Biochemist: The target is an ArnR1-like winged helix-turn-helix domain-containing protein from Methanobrevibacter.

Target sequence: MDEKEMYEILGYIKISPYRTETLKAINNELKMPSEIAKEINISTSQVSAALSDLKKKNLVICVNEEVRKGRLYKCTDLGKEILKKI

Starting binder, a minibinder: MKKLSKMSLEELLEILKKKNPKAYKFFKRMLKREKRKYNKKMEKKLRKFLSEYLSEETTEEAIKLFKRVRKSNDPDQWPSAIQVFIILILEENQ

The predicted pose of the binder on its target:
């Protein structure tokens, strides 16, 4: 990934406290939206919106998309690189 | 073939039964322990088992999930955690 693209992703994340705190809350773990919401003290729907934004940028993935409840998210390798810079 | 992330636990277990009978038996036993609380012997056993298939980093991510799920006692979380463990193994060994 070139430096310009990396800085654009950093800006996209940093402009939103929800995106930033959601990514930090996942860290190097596997977490549900409800667990993240409780940890960072915002609604589960706000976390789900942030997760959707992060997924579009390939920073997180849902490992078990088949379920409606109990979806677990983790950072991608790119997401872990972003974590080092925020 | 259907993406692993979109497969049910039952579908994933059928794949394991054919491709890795050892892992199949291991996770079937873990599913029977749905009501058991966190215990350190099970953590050690799970870590040893997962490390045969996963990187150290992915193994520790899975162990953190195991610890959190077993301490919470939410019955919906254990099957989902097992589903994720199986997906991680199948993806790393495809």
């Amino acid at each position: 990934m070139d430096e310009k693209e990396m800085y654009e992703i950093l800006g996209y994340i940093k402009i939103s406290p929800y995106r930033t705190e959601t990514l930090k809350a996942i860290n190097n773990e596997l977490k549900m939206p409800s667990e993240i919401a409780k940890e960072i003290n915002i609604s589960t729907s706000q976390v789900s919106a942030a997760l959707s934004d992060l997924k579009k940028k390939n920073l997180v993935i849902c490992v078990n998309e088949e379920v409606r409840k109990g979806r677990l998210y983790k950072c991608t390798d790119l997401g872990k690189e972003i974590l080092k810079k925020i | 073939m259907k993406k692993l992330s979109k497969m049910s636990l039952e579908e994933l277990l059928e794949i394991l039964k054919k491709k890795n009978p050892k892992a199949y038996k291991f996770f079937k036993r873990m599913l029977k322990r749905e009501k058991r609380k966190y215990n350190k012997k099970m953590e050690k056993k799970l870590r040893k088992f997962l490390s045969e298939y996963l990187s150290e980093e992915t193994t520790e991510e899975a162990i953190k999930l195991f610890k959190r799920v077993r301490k919470s006692n939410d019955p919906d979380q254990w099957p989902s955690a097992i589903q994720v463990f199986i997906i991680l193994i199948l993806e790393e060994n495809q």

Structural biologist: All the structures and binding effects here come from computation rather than measurement.

Biochemist: True or false: the I15E variant would outperform the starting design.

Structural biologist: False, it is predicted to underperform. Binder position 15, in helix 1, makes no steady target contact as either isoleucine or glutamate. The salt bridge from binder Asp76 to target Lys69 disappears, but the contacts offer no direct explanation. The start remains our working design.

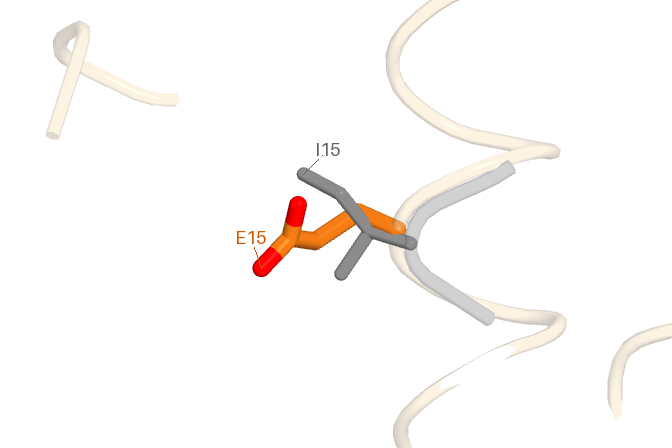
I15E, with the old side chain gray and the new one orange; target residues are blue in close-ups, but none is near enough to appear here. These views use one predicted model apiece and draw its polar contacts as dashes; a bond that most other predictions lack is treated as absent in the text.

Biochemist: Give me a call on V84Y: keep, cut, or indifferent?

Structural biologist: Cut; predicted binding worsens sharply. Binder Val84, in helix 5, nestles among target Leu30, Val63, Asn64 and Leu72. Tyrosine loses Asn64, and binder Ser5 loses some of its hold on target Glu65 and Glu66. The ring is probably a poor fit for this mostly hydrophobic patch.

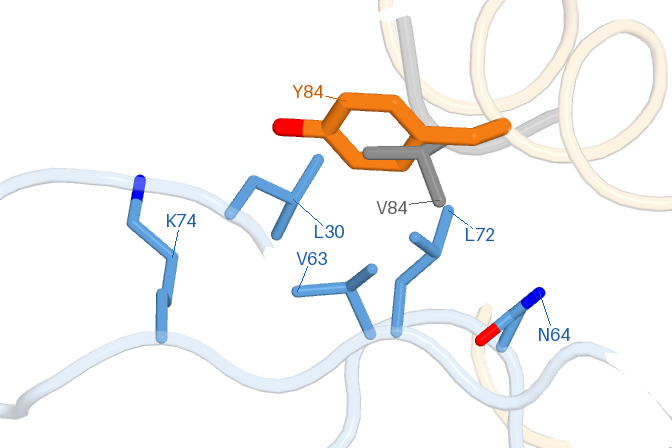
V84Y with target Leu30, Val63, Asn64, Leu72 and Lys74.

Biochemist: If S5N+S80I were the only difference from the working design, would binding remain the same?

Structural biologist: Yes, about the same in the prediction, so neither edit is adopted. The binder's loop residue 5 keeps its backbone hydrogen bonds to target Glu65 and Glu66, and residue 80 still rests against target Gly70. Several contacts go at little apparent cost, including binder Gln83's hydrogen bond to target Asn64 and the Asp76 salt bridge.

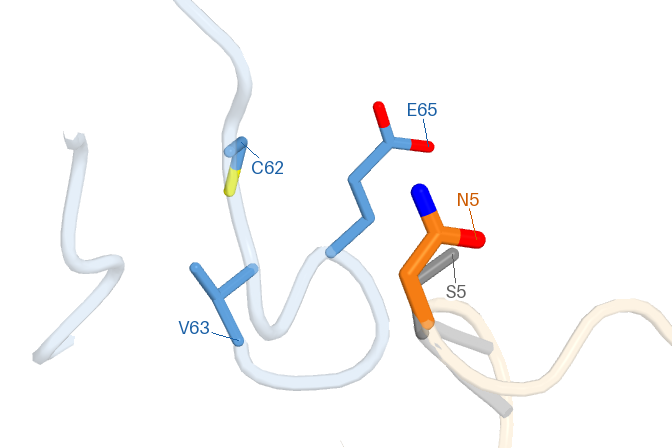
S5N with target Cys62, Val63 and Glu65.

Biochemist: True or false: T58N+L65Q would beat the working design.

Structural biologist: False, it is expected to bind less well, and in a different pose. In binder helix 4, Thr58 only grazes target Lys74, while Leu65 lies against target Leu30 and Leu72. Afterward, Asn58 hydrogen-bonds to target Glu8 and meets Tyr12 and Ile15, and Gln65 hardly reaches the target. A polar glutamine may destabilize the original leucine cluster, though the edits aren't separated.

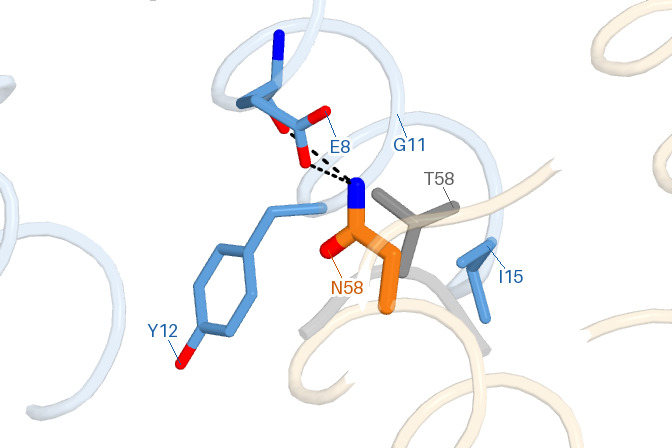
T58N with target Glu8, Gly11, Tyr12 and Ile15, the old binder overlaid on the new pose.

Biochemist: Keep, cut, or indifferent on E61F+V84L?

Structural biologist: Cut; modelled binding is far worse, and no reliable placement emerges. Binder Glu61, in helix 4, normally touches target Asn28 and forms salt bridges with Lys74 and Lys80. Phenylalanine cannot pair with those charges, and leucine may crowd Val84's snug site. Either edit could be responsible.

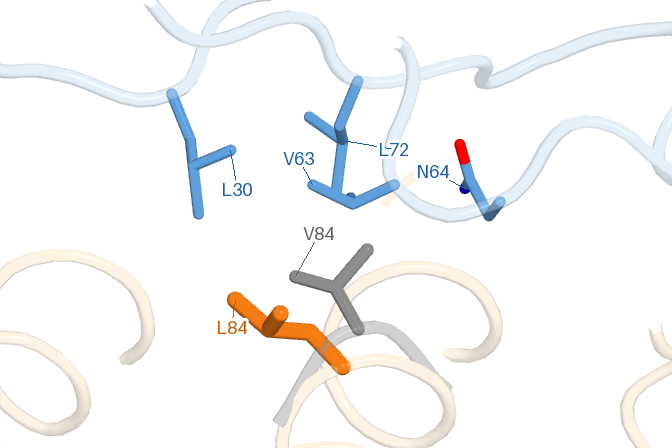
V84L with target Leu30, Val63, Asn64 and Leu72.

Biochemist: With V84T alone, would binding hold steady?

Structural biologist: No, it is predicted to fall steeply. Threonine still touches target Leu30, Val63 and Leu72 but loses Asn64. It has nearly valine's shape, with a hydroxyl replacing a methyl, so I infer that this site needs nonpolar character as well as the right size.

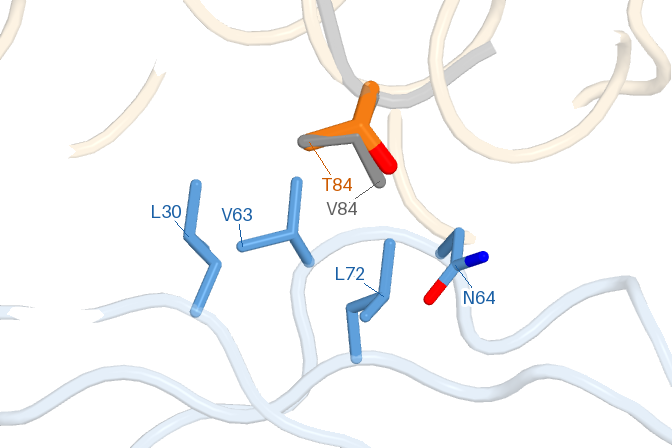
V84T with target Leu30, Val63, Asn64 and Leu72.

Biochemist: True or false: E57N+T58Q would outperform the working design.

Structural biologist: False, it is computed to do far worse. Binder Glu57, in helix 4, forms a salt bridge with target Lys80, whereas neither Asn57 nor Gln58 holds a steady contact. Losing that charge pair is a plausible cause, but the edit at 58 may contribute.

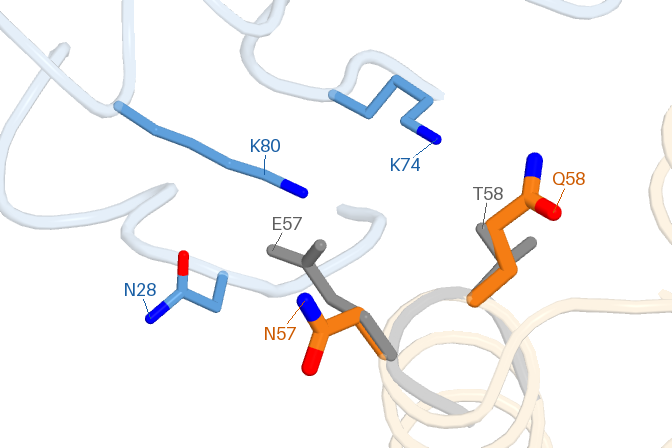
E57N+T58Q with target Asn28, Lys74 and Lys80.

Biochemist: Your call on Q77L+L88D?

Structural biologist: Cut; predicted binding drops a long way. Both sit in binder helix 5. Residue 77 touches target Met32 before and after, while Leu88's faint contact with target Leu30 vanishes with aspartate. Binder Ser80 gains hydrogen bonds, but Glu57 loses its salt bridge. I suspect a charge is unwelcome beside the hydrophobic patch, though that isn't isolated.

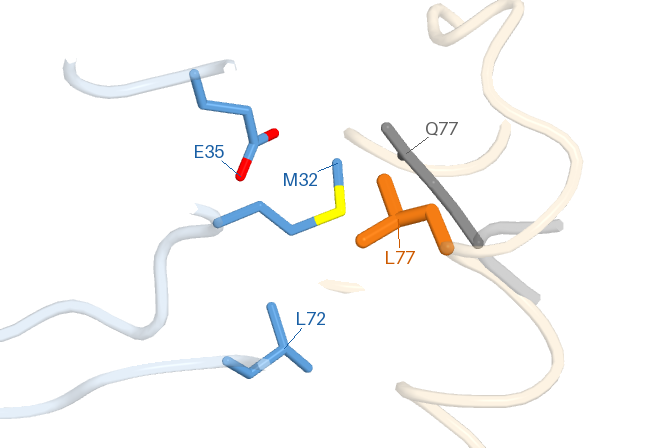
Q77L with target Met32, Glu35 and Leu72.

Biochemist: Would A62S+K64R leave binding unchanged?

Structural biologist: No, it is predicted to increase, and this becomes the working design. In binder helix 4, Lys64 simply leans on target Glu29. Arg64 keeps that contact, adds a salt bridge to it, and hydrogen-bonds to the backbone of target Asn28, as its long, forked side chain allows. Residue 62 just skims target Leu30 either way. Elsewhere, binder Glu61 loses its bridge to target Lys80, and binder Ser80 gains a hydrogen bond to target Gly70's backbone. Arginine looks the likelier contributor, but the edits come together.

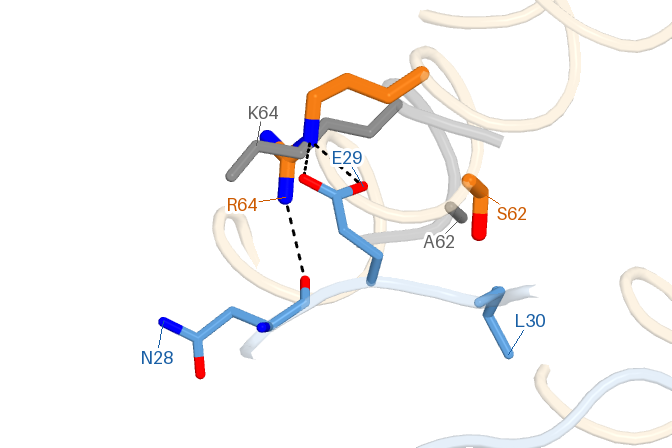
A62S+K64R with target Asn28, Glu29 and Leu30.

Biochemist: True or false: S62V+V84Q would improve on that design.

Structural biologist: False, it is predicted to be much weaker, with no trustworthy binding arrangement. Glutamine puts a longer, polar side chain where binder Val84 meets the hydrophobic patch. That fits the earlier trouble at 84, although valine at the marginal position 62 could also matter.

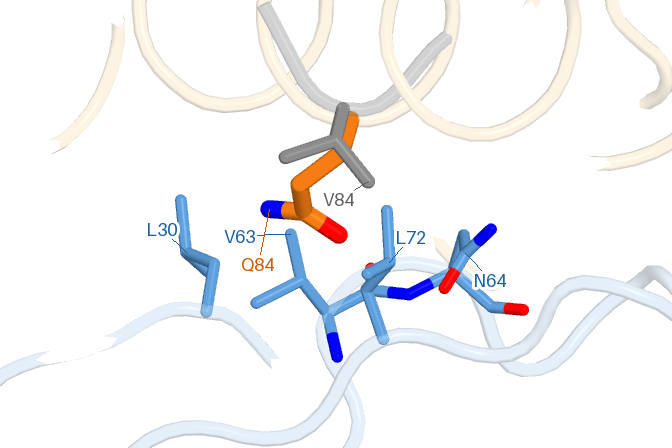
V84Q with target Leu30, Val63, Asn64 and Leu72, the variant overlaid on the earlier design's pose.

Biochemist: M7L: keep, cut, or indifferent?

Structural biologist: Indifferent; computed binding is essentially flat, so Met7 stays. This binder loop residue only brushes target Glu66, and leucine does the same. Swapping similar hydrophobic side chains at the fringe seems to matter little.

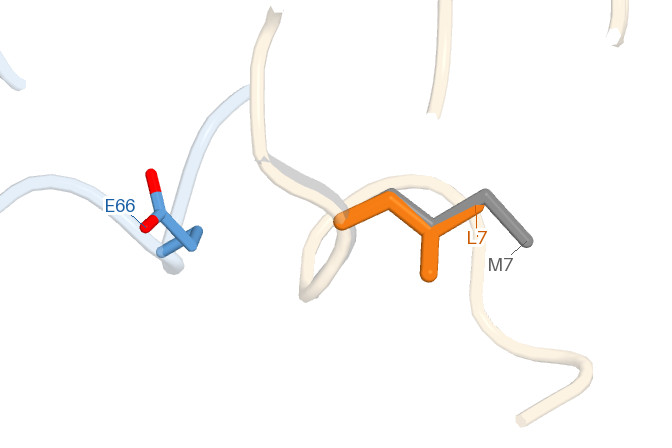
M7L with target Glu66.

Biochemist: If S62A+Q77E were the only difference, would binding remain the same?

Structural biologist: No, the model has it decreasing. Restored Ala62 still skims target Leu30, and Glu77 still touches target Met32. The binder gains contacts with target Lys69, including a salt bridge from Asp74, while its Ser5 and Ser8 lose contacts with target Glu66. Either Ser62 helps or glutamate suits Met32 poorly; the contacts don't settle it.

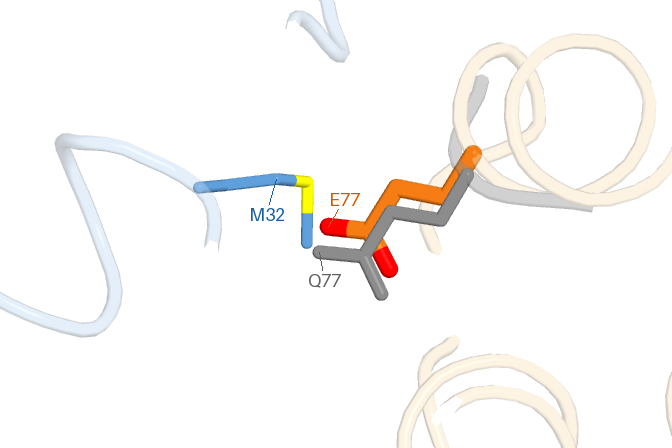
Q77E with target Met32.

Biochemist: True or false: E61W would outperform the working design.

Structural biologist: False, it is expected to underperform badly. Tryptophan reaches target Leu30 but gives up Glu61's contacts with target Asn28 and Lys74. Binder Arg64 also loses its hydrogen bond to Asn28, and binder Val84 loses Leu30. The bulky ring seems to displace its neighbors.

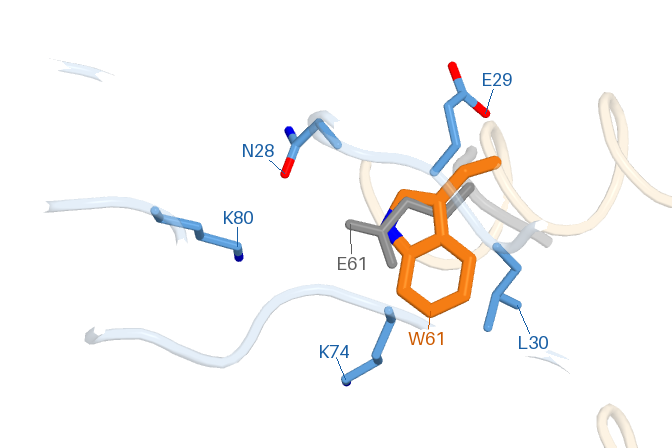
E61W with target Asn28, Glu29, Leu30, Lys74 and Lys80.

Biochemist: What's the call on E57A+Q83N?

Structural biologist: Cut; predicted binding worsens greatly. Alanine cannot form the salt bridge to target Lys80. In binder helix 5, Gln83 lies against target Asn64 and hydrogen-bonds to it, but the shorter asparagine only grazes Asn64 and Val67. That hydrogen bond also went with S5N+S80I at little cost, so I lean toward the missing Glu57, without proof.

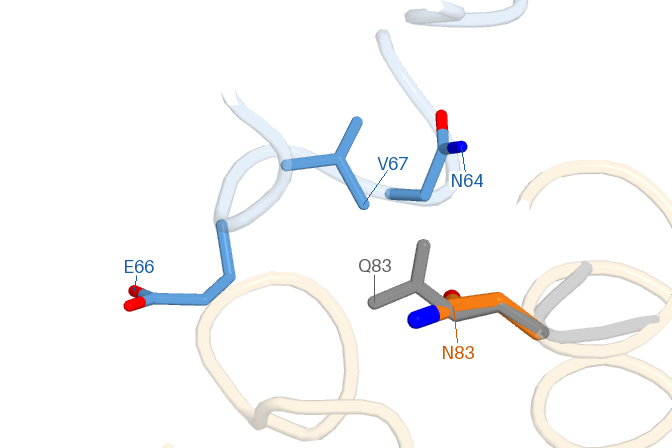
Q83N with target Asn64, Glu66 and Val67.

Biochemist: Would binding stay the same with L65F?

Structural biologist: No, a large decrease is predicted. Phenylalanine touches target Leu30 and Leu72 just as leucine does, and binder Glu61 even regains its bridge to target Lys80. The contacts don't explain the drop; perhaps a rigid ring fits badly between those leucines.

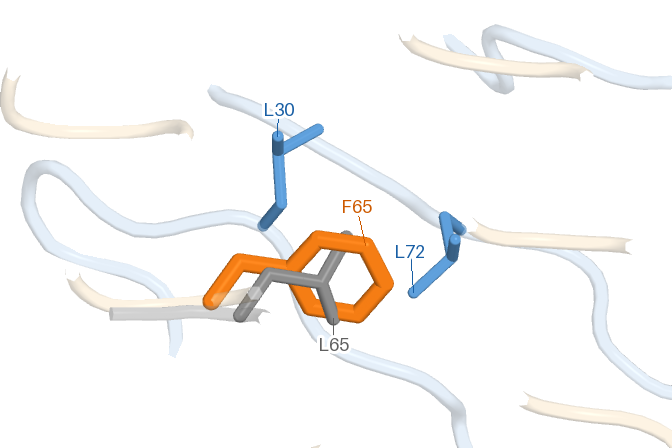
L65F with target Leu30 and Leu72.

Biochemist: True or false: L65M+D76E would beat the working design.

Structural biologist: False, the two are predicted to roughly tie, so the working design stands. Met65 retains target Leu30 and Leu72, and binder residue 76, in helix 5, stays at the edge of target Lys69. Position 65 appears to tolerate a flexible, nonpolar chain of about leucine's size.

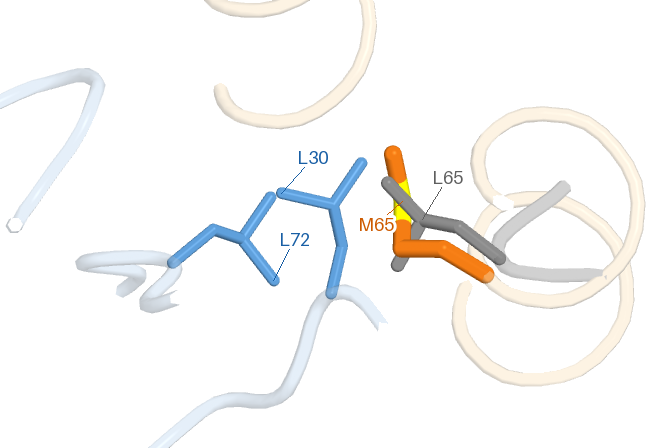
L65M with target Leu30 and Leu72.

Biochemist: Keep, cut, or indifferent on E61M?

Structural biologist: Keep; predicted binding improves, and Met61 joins the working design. The salt bridge to target Lys74 goes, but methionine lies along target Asn28, Glu29, Leu30 and Lys74. Binder Gln83 also gains a hydrogen bond to target Glu66, while Ser80 loses its bond to target Gly70. A slim, flexible chain probably fills this space without tryptophan's crowding, and the fit outweighs the lost charge pair.

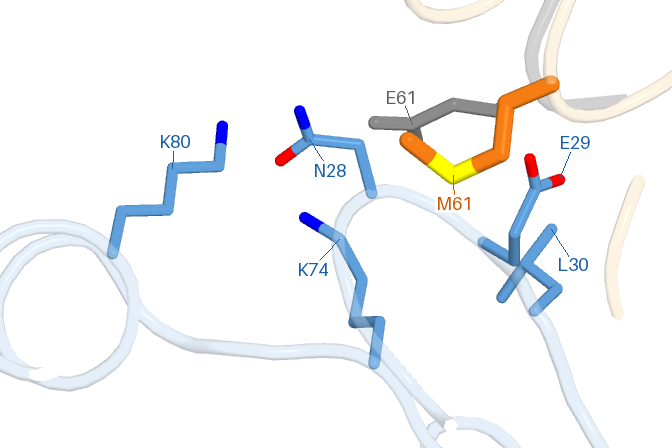
E61M with target Asn28, Glu29, Leu30, Lys74 and Lys80.

Biochemist: If R64V+R68H were the only difference, would binding hold?

Structural biologist: No, it is predicted to fall drastically, leaving no dependable model of the complex. Both binder arginines, in helix 4, form salt bridges with target Glu29. Arg68 also pairs with target Glu35 and hydrogen-bonds to the backbone of target Leu30. Valine and histidine are shorter and largely uncharged, so they probably cannot serve this acidic patch, though their shares of the loss are unknown.

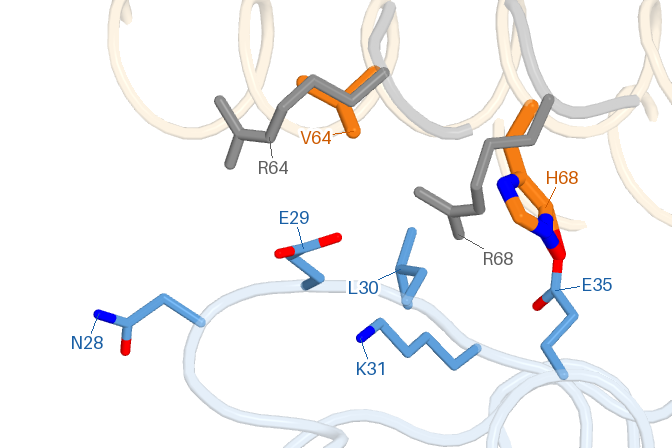
R64V+R68H with target Asn28, Glu29, Leu30, Lys31 and Glu35.

Biochemist: True or false: S5D+I87V would outperform the working design.

Structural biologist: False, it is predicted to underperform. Asp5 keeps the backbone hydrogen bonds but places a negative charge near target Glu65, although binder Lys6 gains a salt bridge there. In binder helix 5, Ile87 covers target Val63 and Asn64, while the smaller valine reaches only Val63. Repulsion and thinner packing could both contribute.

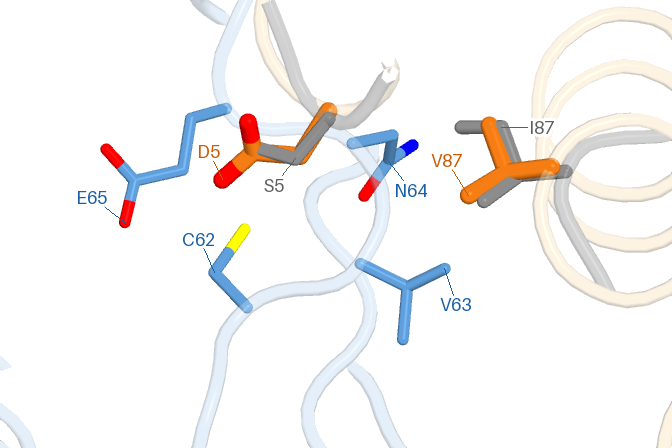
S5D+I87V with target Cys62, Val63, Asn64 and Glu65.

Biochemist: Which design comes out best overall?

Structural biologist: The one carrying E61M+A62S+K64R. It is predicted to bind better than the start, with a confidently modelled interface.

Final binder: MKKLSKMSLEELLEILKKKNPKAYKFFKRMLKREKRKYNKKMEKKLRKFLSEYLSEETTEMSIRLFKRVRKSNDPDQWPSAIQVFIILILEENQ

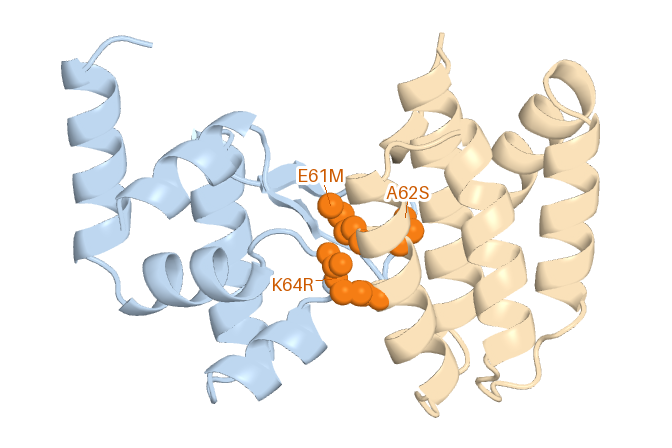
The whole final complex, with the target pale blue, the binder pale orange, and side chains that differ from the start as orange spheres.

Biochemist: So what does this target want from a binder?

Structural biologist: The predictions favor a closely fitted nonpolar core against target Leu30, Val63 and Leu72. That means valine at binder position 84, leucine or methionine at 65, methionine at 61, and probably isoleucine at 87.

Around that core, they favor arginines at binder positions 64 and 68 for target Glu29, Glu35 and the nearby backbone, and glutamate at 57 for target Lys80, though that evidence comes from paired edits. Binder Gln83 meets target Asn64 and Glu66, and a neutral residue at binder position 5 bonds backbone to backbone with target Glu65 and Glu66. Binder positions 7, 76 and 80 seem more forgiving.

They argue against aromatic rings at binder positions 61, 65 and 84, polar side chains at 84 and probably 65, and probably negative charge at 5, 77 or 88.